# Shaping a minibinder against a flavin reductase

The target was a flavin reductase from a Chloroflexota bacterium.

Target sequence: MQSESHLYFERSDRSDLAASAVRAITKPGSIGWISTLAPDGSARLSAFDDFGLVGTIEPAVMFAGSGISVGGFMSNAINHARRSRDFTANLANADLRHQLSATDWWGQEFEAVGVMPAPGRSVGCPRVAESPISVECRVVGVVDLPCLVTDVENVVVFGHITGIHIDPRIITPAGLDPTKIVPIPRSPDFDLD

Starting minibinder, 63 residues: MTLPQKLYKLIVEILKSGAITEEEVIITVEVEGKKFPVKVKKKGNKLAAQVPRKHQRYLRRLL

The site combined a strand carrying target Ile68 and Val70 with loops presenting target Trp105, Asp49, Asp50 and Asp151. The binder's third strand paired with that strand, while its two helices reached the acidic residues.

All structures and binding outcomes here were predicted computationally, and none was measured. Each design was compared with the template, the best design up to that point. Residues belong to the binder unless labelled as the target's.

## 1. Lys46Ser/Pro52Val

Lys46Ser/Pro52Val reduced predicted binding. Lys46, in the third strand, had rested against target Gly71, and loop residue Pro52 against target Trp105. Either contact may have suffered, but the design could not be placed reliably on the target.

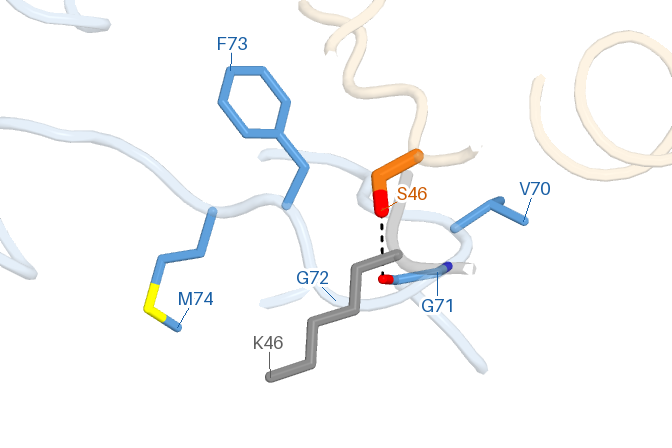
Lys46Ser near target Gly71 and Phe73, with the old side chain gray, the new one orange and target residues blue. Only one of the repeated predictions is pictured each time, with dashes for its possible hydrogen bonds; the text follows the consensus of the predictions, so the two can differ.

## 2. Lys42Leu/Gln56Ile

Computed binding went down sharply with Lys42Leu/Gln56Ile. Lys42, in the second strand, had made no consistent contact, and Gln56, in the second helix, had only grazed target Ser66. Such sparse contacts did not explain the loss, and the new binding geometry was uncertain.

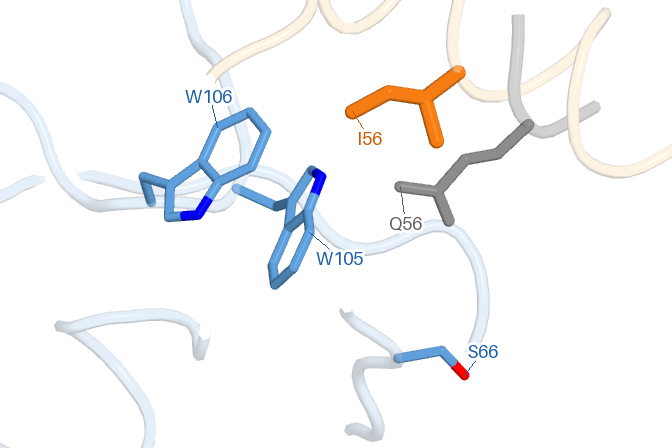
Gln56Ile with target Ser66, Trp105 and Trp106.

## 3. Val38Leu/Pro52Tyr/Gln56Gly

The predicted effect of Val38Leu/Pro52Tyr/Gln56Gly was strongly negative, and no dependable complex emerged. Pro52 had leaned on target Trp105, which Val38 only brushed. Larger side chains may have crowded that ring, or flexible glycine may have loosened the second helix.

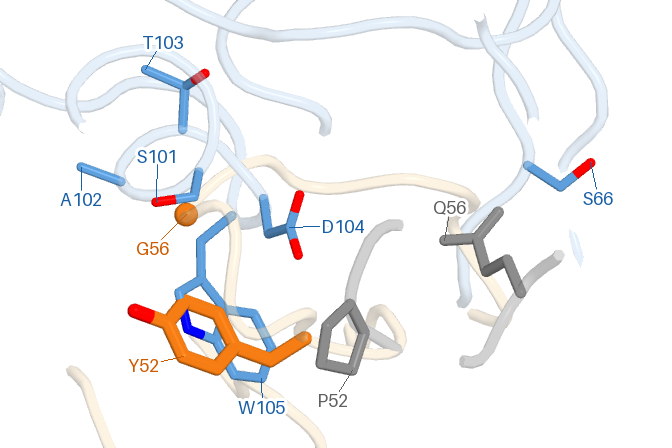
Gln56Gly and Pro52Tyr, laid onto the template's pose, near target Ser66, Asp104 and Trp105.

## 4. Ile26Phe/Lys46Arg

Ile26Phe/Lys46Arg left predicted binding essentially unchanged. Arg46 extended the lysine's contact with target Gly71 to target Gly72 and Phe73, while position 26, in the first strand, lost touch with target Trp105. Gain and loss may have cancelled, and the starting design remained the template.

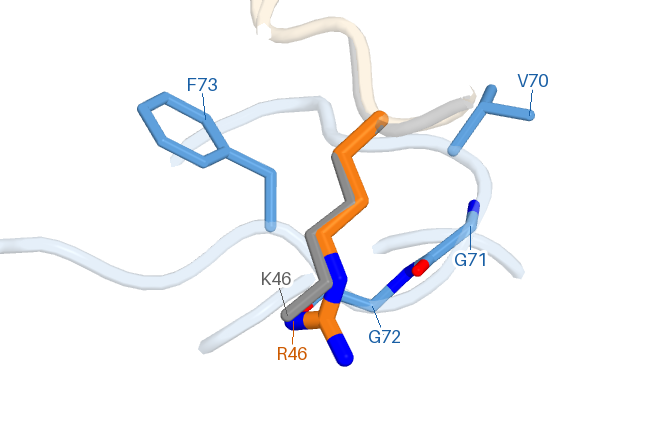
Lys46Arg near target Gly71, Gly72 and Phe73, with the old binder laid onto the new pose.

## 5. Leu15Ile/Leu47Asp

With Leu15Ile/Leu47Asp, computed binding went down. Both leucines had engaged target Val70, Leu15 by packing and Leu47 through a backbone hydrogen bond. The new arrangement was unresolved, but a charged aspartate plausibly suited this nonpolar spot poorly.

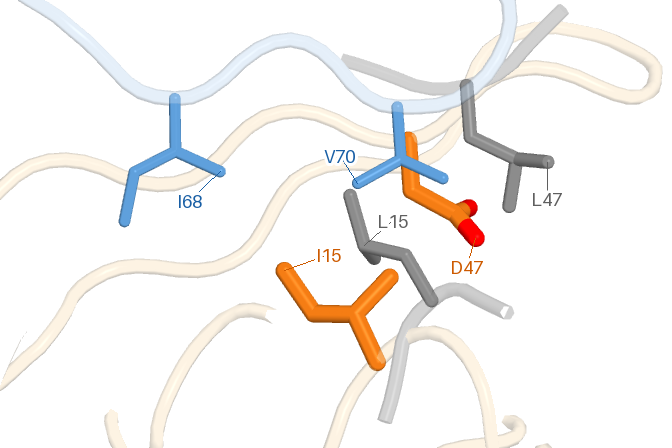
Leu47Asp and Leu15Ile beside target Ile68 and Val70.

## 6. Leu47Phe/Arg57Gln

Leu47Phe/Arg57Gln improved predicted binding and became the template. Phe47 kept the backbone bond to target Val70 and also packed against it, while Val12 gained contact with target Ile68. In the second helix, Gln57 exchanged a salt bridge to target Asp49 for a hydrogen bond. Fuller nonpolar cover of the target strand was a plausible cause, although neither replacement was tested alone.

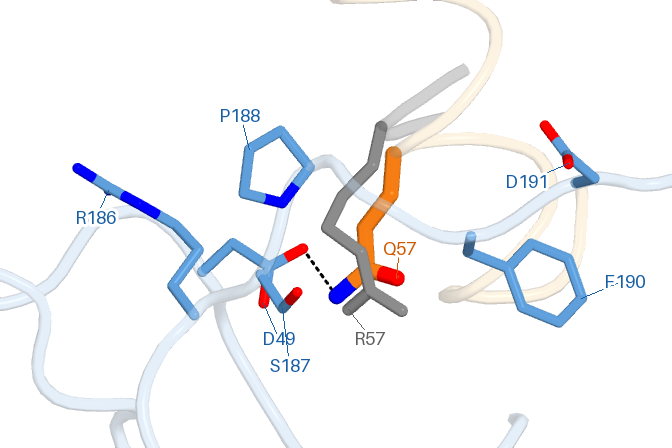
Arg57Gln with target Asp49, Ser187 and Phe190.

## 7. Tyr8Leu/Lys46Glu/Ala49His

Predicted binding was greatly reduced by Tyr8Leu/Lys46Glu/Ala49His. Tyr8 and Ala49 had both touched target Ile68, and Lys46 had lain against target Gly71 and Phe73. Histidine may have been too bulky where the strands paired, but without a trustworthy structure, the lost tyrosine ring and the reversed charge were also candidates.

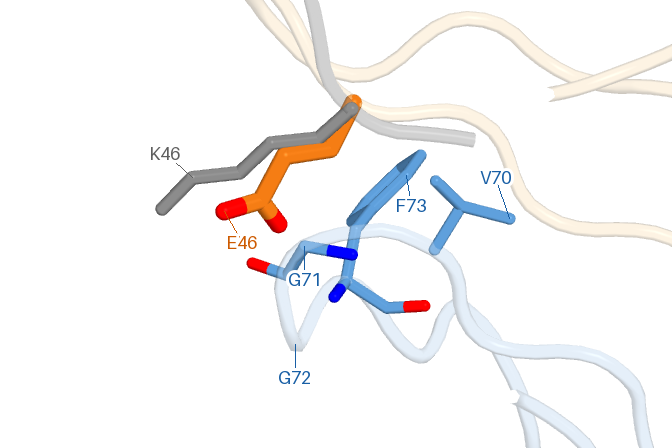
Lys46Glu, laid onto the template's pose, near target Gly71 and Phe73.

## 8. Tyr8Phe/Phe47Leu

Tyr8Phe/Phe47Leu had a negative predicted effect. In the first helix, Phe8 retained the contacts with target Ile68 and Val152 and added target Val149. Leu47 kept its backbone bond but no longer packed against target Val70, and Val12 parted from target Ile68. This supported a role for the Phe47 ring, though the missing tyrosine hydroxyl could also have mattered.

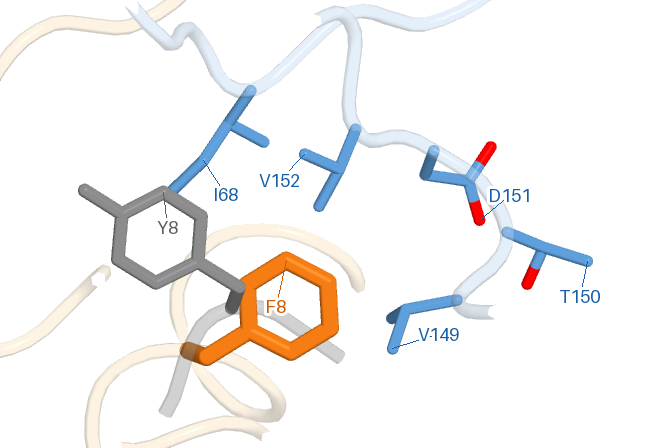
Tyr8Phe among target Ile68, Val149 and Val152.

## 9. Tyr8His/Phe47Lys

Computed binding fell with Tyr8His/Phe47Lys. His8 gave up target Ile68 and Val152 for target Val149 and a hydrogen bond to the backbone of target Thr150. Lys47 held only the backbone bond to target Val70. Val12 and Ala49 also stopped packing against target Ile68, suggesting that the more polar side chains loosened the hydrophobic cluster.

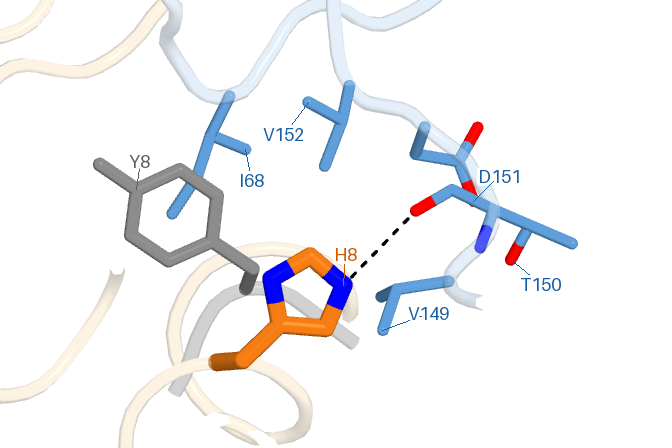
Tyr8His with target Ile68, Val149, Thr150 and Val152.

## 10. Lys39Leu/Lys42Trp

Lys39Leu/Lys42Trp drove computed binding far down and left the binder's placement unclear. In the second strand, Lys39 had lain against target Trp105, while Lys42 scarcely reached target Phe73. A long, positively charged side chain can suit an aromatic face, so leucine may have been a poor substitute, although the bulky Trp42 could have contributed.

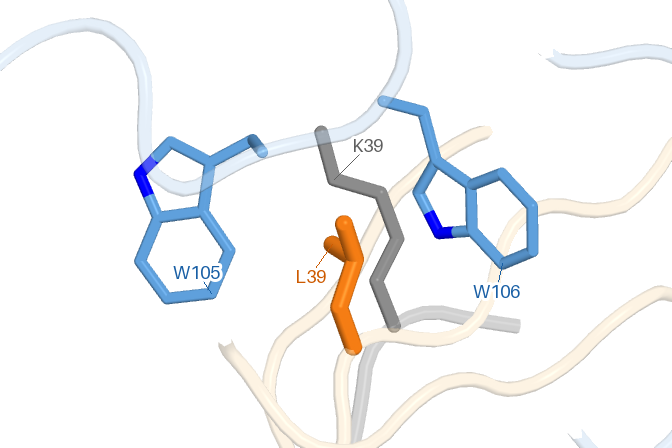
Lys39Leu beside target Trp105 and Trp106.

## 11. Phe47Lys/Gln57Arg

For Phe47Lys/Gln57Arg, the predicted effect was strongly negative. Lys47 again lost the packing against target Val70, and Arg57 turned from target Asp49 to target Ser187. Lys39 gained a salt bridge to target Asp104, but Gln50 and Arg53 lost hydrogen bonds to that loop's backbone. Two parts of the interface thus appeared to weaken together.

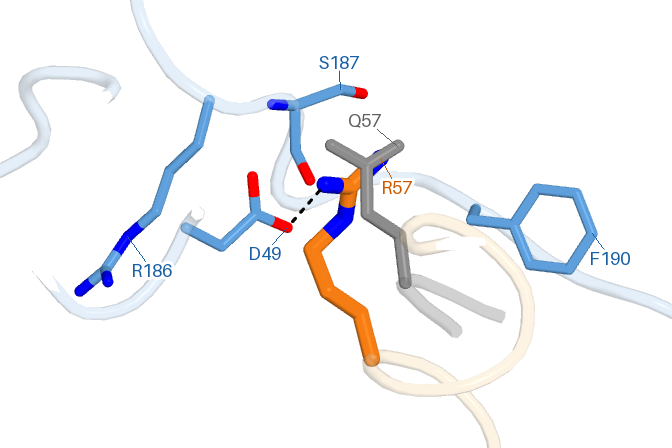
Gln57Arg with target Asp49 and Ser187.

## 12. Lys41Gln/Pro52His

Computed binding went up with Lys41Gln/Pro52His, and both replacements entered the template. Position 41 traded contact with target Phe73 for a hydrogen bond to target Ser75. His52 stayed against target Trp105 and also touched target Asp104, which gained a salt bridge from Arg53 and a hydrogen bond to its backbone from Gln50. This richer polar network may have explained the gain.

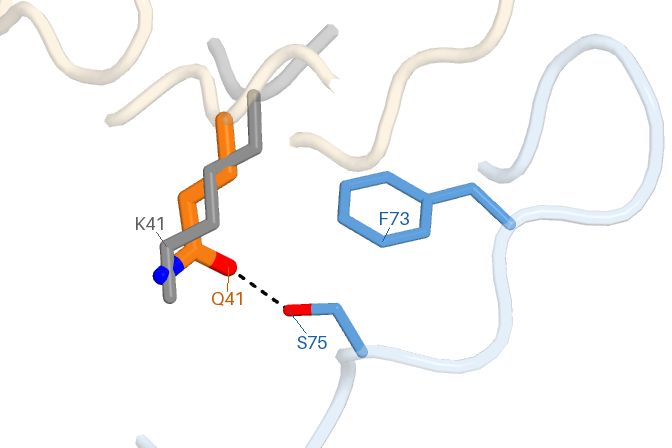
Lys41Gln near target Phe73 and Ser75.

## 13. Arg53Lys/Lys54Gln/Tyr58Arg

Arg53Lys/Lys54Gln/Tyr58Arg, all in the second helix, reduced predicted binding severely. Arg53 had formed salt bridges with target Asp49 and Asp104. Lysine kept the charge but neither bridge, perhaps because it lacks arginine's broad, forked tip. Positions 54 and 58 also lost their packing against target Phe190, so the cause could not be isolated.

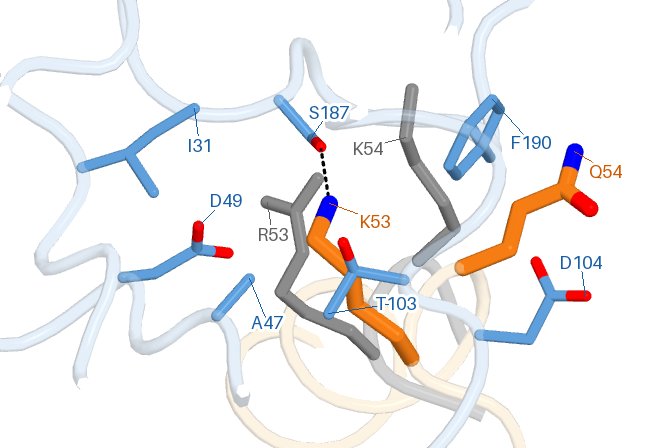
Arg53Lys and Lys54Gln with target Asp49, Asp104 and Phe190.

## 14. Lys42Ile/Gln50His/His52Arg

With Lys42Ile/Gln50His/His52Arg, computed binding dropped steeply, and no credible bound arrangement was found. Gln50 had hydrogen-bonded to the backbone of target Asp104 and Trp106, while both it and His52 touched target Trp105. A rigid histidine at position 50 may have been unable to reproduce those bonds.

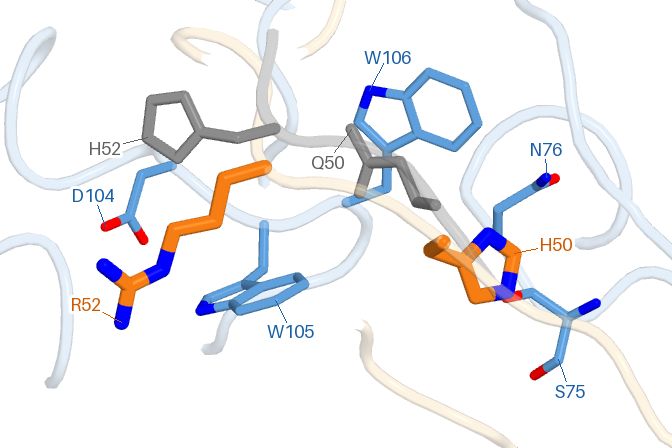
Gln50His and His52Arg beside target Asp104, Trp105 and Trp106.

## 15. Ala48Gln/Ala49Val

Ala48Gln/Ala49Val had a large negative predicted effect. Gln48 kept contact with target Phe73, adding target Met74 and a hydrogen bond to the backbone of target Ser75. Val49 preserved the backbone bond to target Ile68 but lost the packing, and Gln57 lost its hydrogen bond to target Asp49. The enlarged third-strand side chains may have shifted the binder.

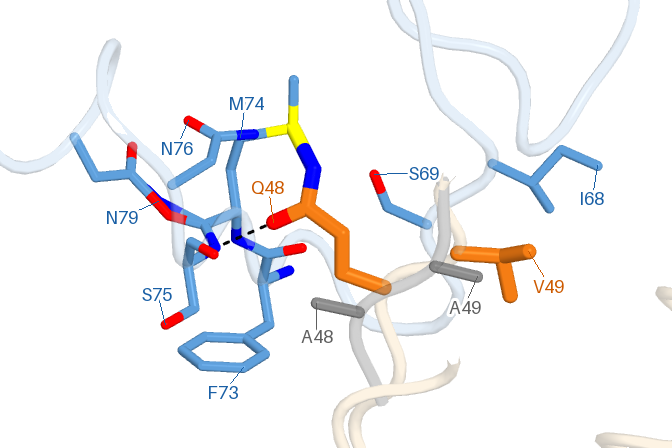
Ala48Gln and Ala49Val with target Ile68, Phe73, Met74 and Ser75.

## 16. Leu3Phe/Ala48Ser/His55Ser

Predicted binding improved with Leu3Phe/Ala48Ser/His55Ser, which became the template. Where alanine had touched target Phe73, Ser48 also reached target Met74 and Ser75, hydrogen-bonding to the latter's backbone with little added bulk. Position 3 had no stable contact before or after, and Ser55 gave up the histidine's contacts with target Phe190 and Leu192. Ser48 offered the most visible explanation, but its share was not separated.

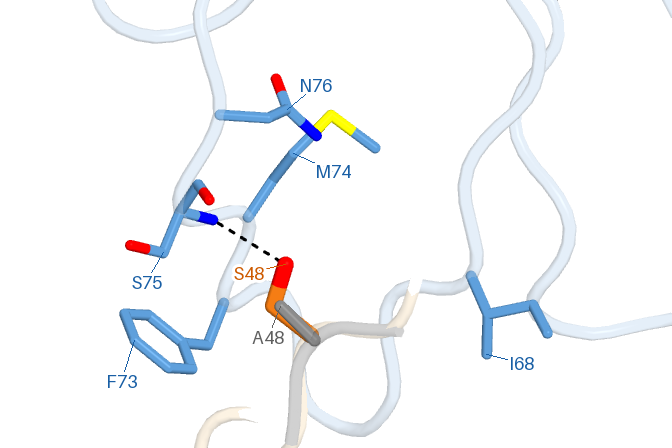
Ala48Ser near target Phe73, Met74 and Ser75.

## 17. Val38Ile/Ala49Asp

Val38Ile/Ala49Asp sent computed binding sharply down, leaving no reliable complex. Val38 had only skimmed target Trp105, whereas Ala49 had sat against target Ile68 within the strand pairing. Burying a carboxylate there was probably costly.

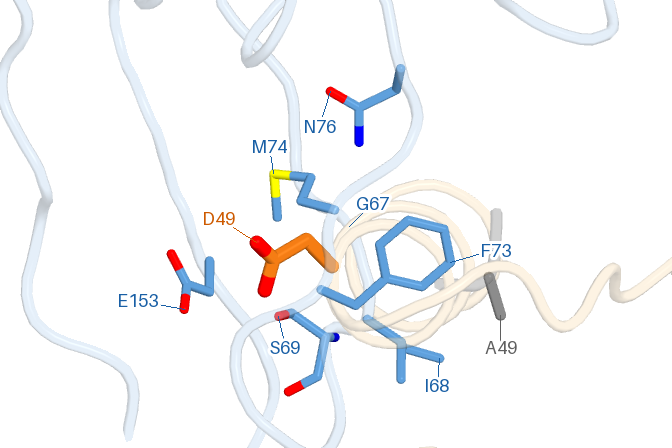
Ala49Asp, laid onto the template's pose, near target Gly67, Ile68 and Ser69.

## The final design and what the target wants

Design 16 was the best overall, with predicted binding far above the start. It carried Leu3Phe/Lys41Gln/Leu47Phe/Ala48Ser/Pro52His/His55Ser/Arg57Gln, and its interface was modelled with confidence.

Final sequence: MTFPQKLYKLIVEILKSGAITEEEVIITVEVEGKKFPVKVQKKGNKFSAQVHRKSQQYLRRLL

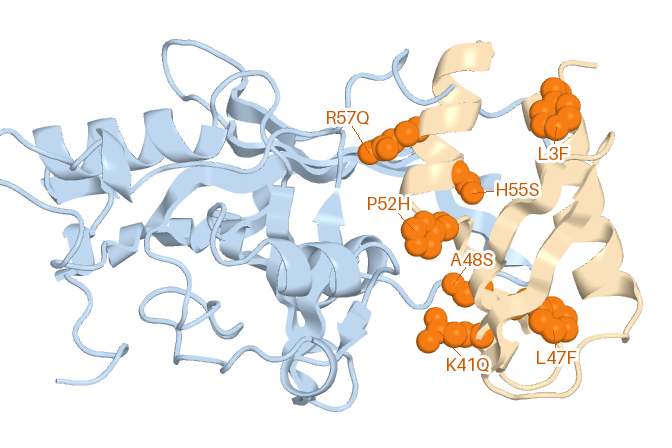
The final complex, with the target pale blue, the binder pale orange and side chains that differ from the start as orange spheres.

The predictions favored backbone pairing of positions 47 and 49 with target Val70 and Ile68, covered by aromatic Phe47 and Tyr8 and aliphatic Ile11 and Leu15. They favored a small alanine at 49, a small polar serine at 48, and glutamine at 41 toward target Ser75. Around target Trp105, the preferred set was Ile26, Pro37, Lys39, Gln50 and His52. Arg53 bridged target Asp49 and Asp104, with neutral Gln57 nearby, while Lys16 and Arg60 met target Asp151 and Asp50.

Because replacements always came in groups, advice on single positions remained an inference. The predictions argued against charge at 47, bulk or charge at 49, and giving up Lys39, Gln50 or Arg53.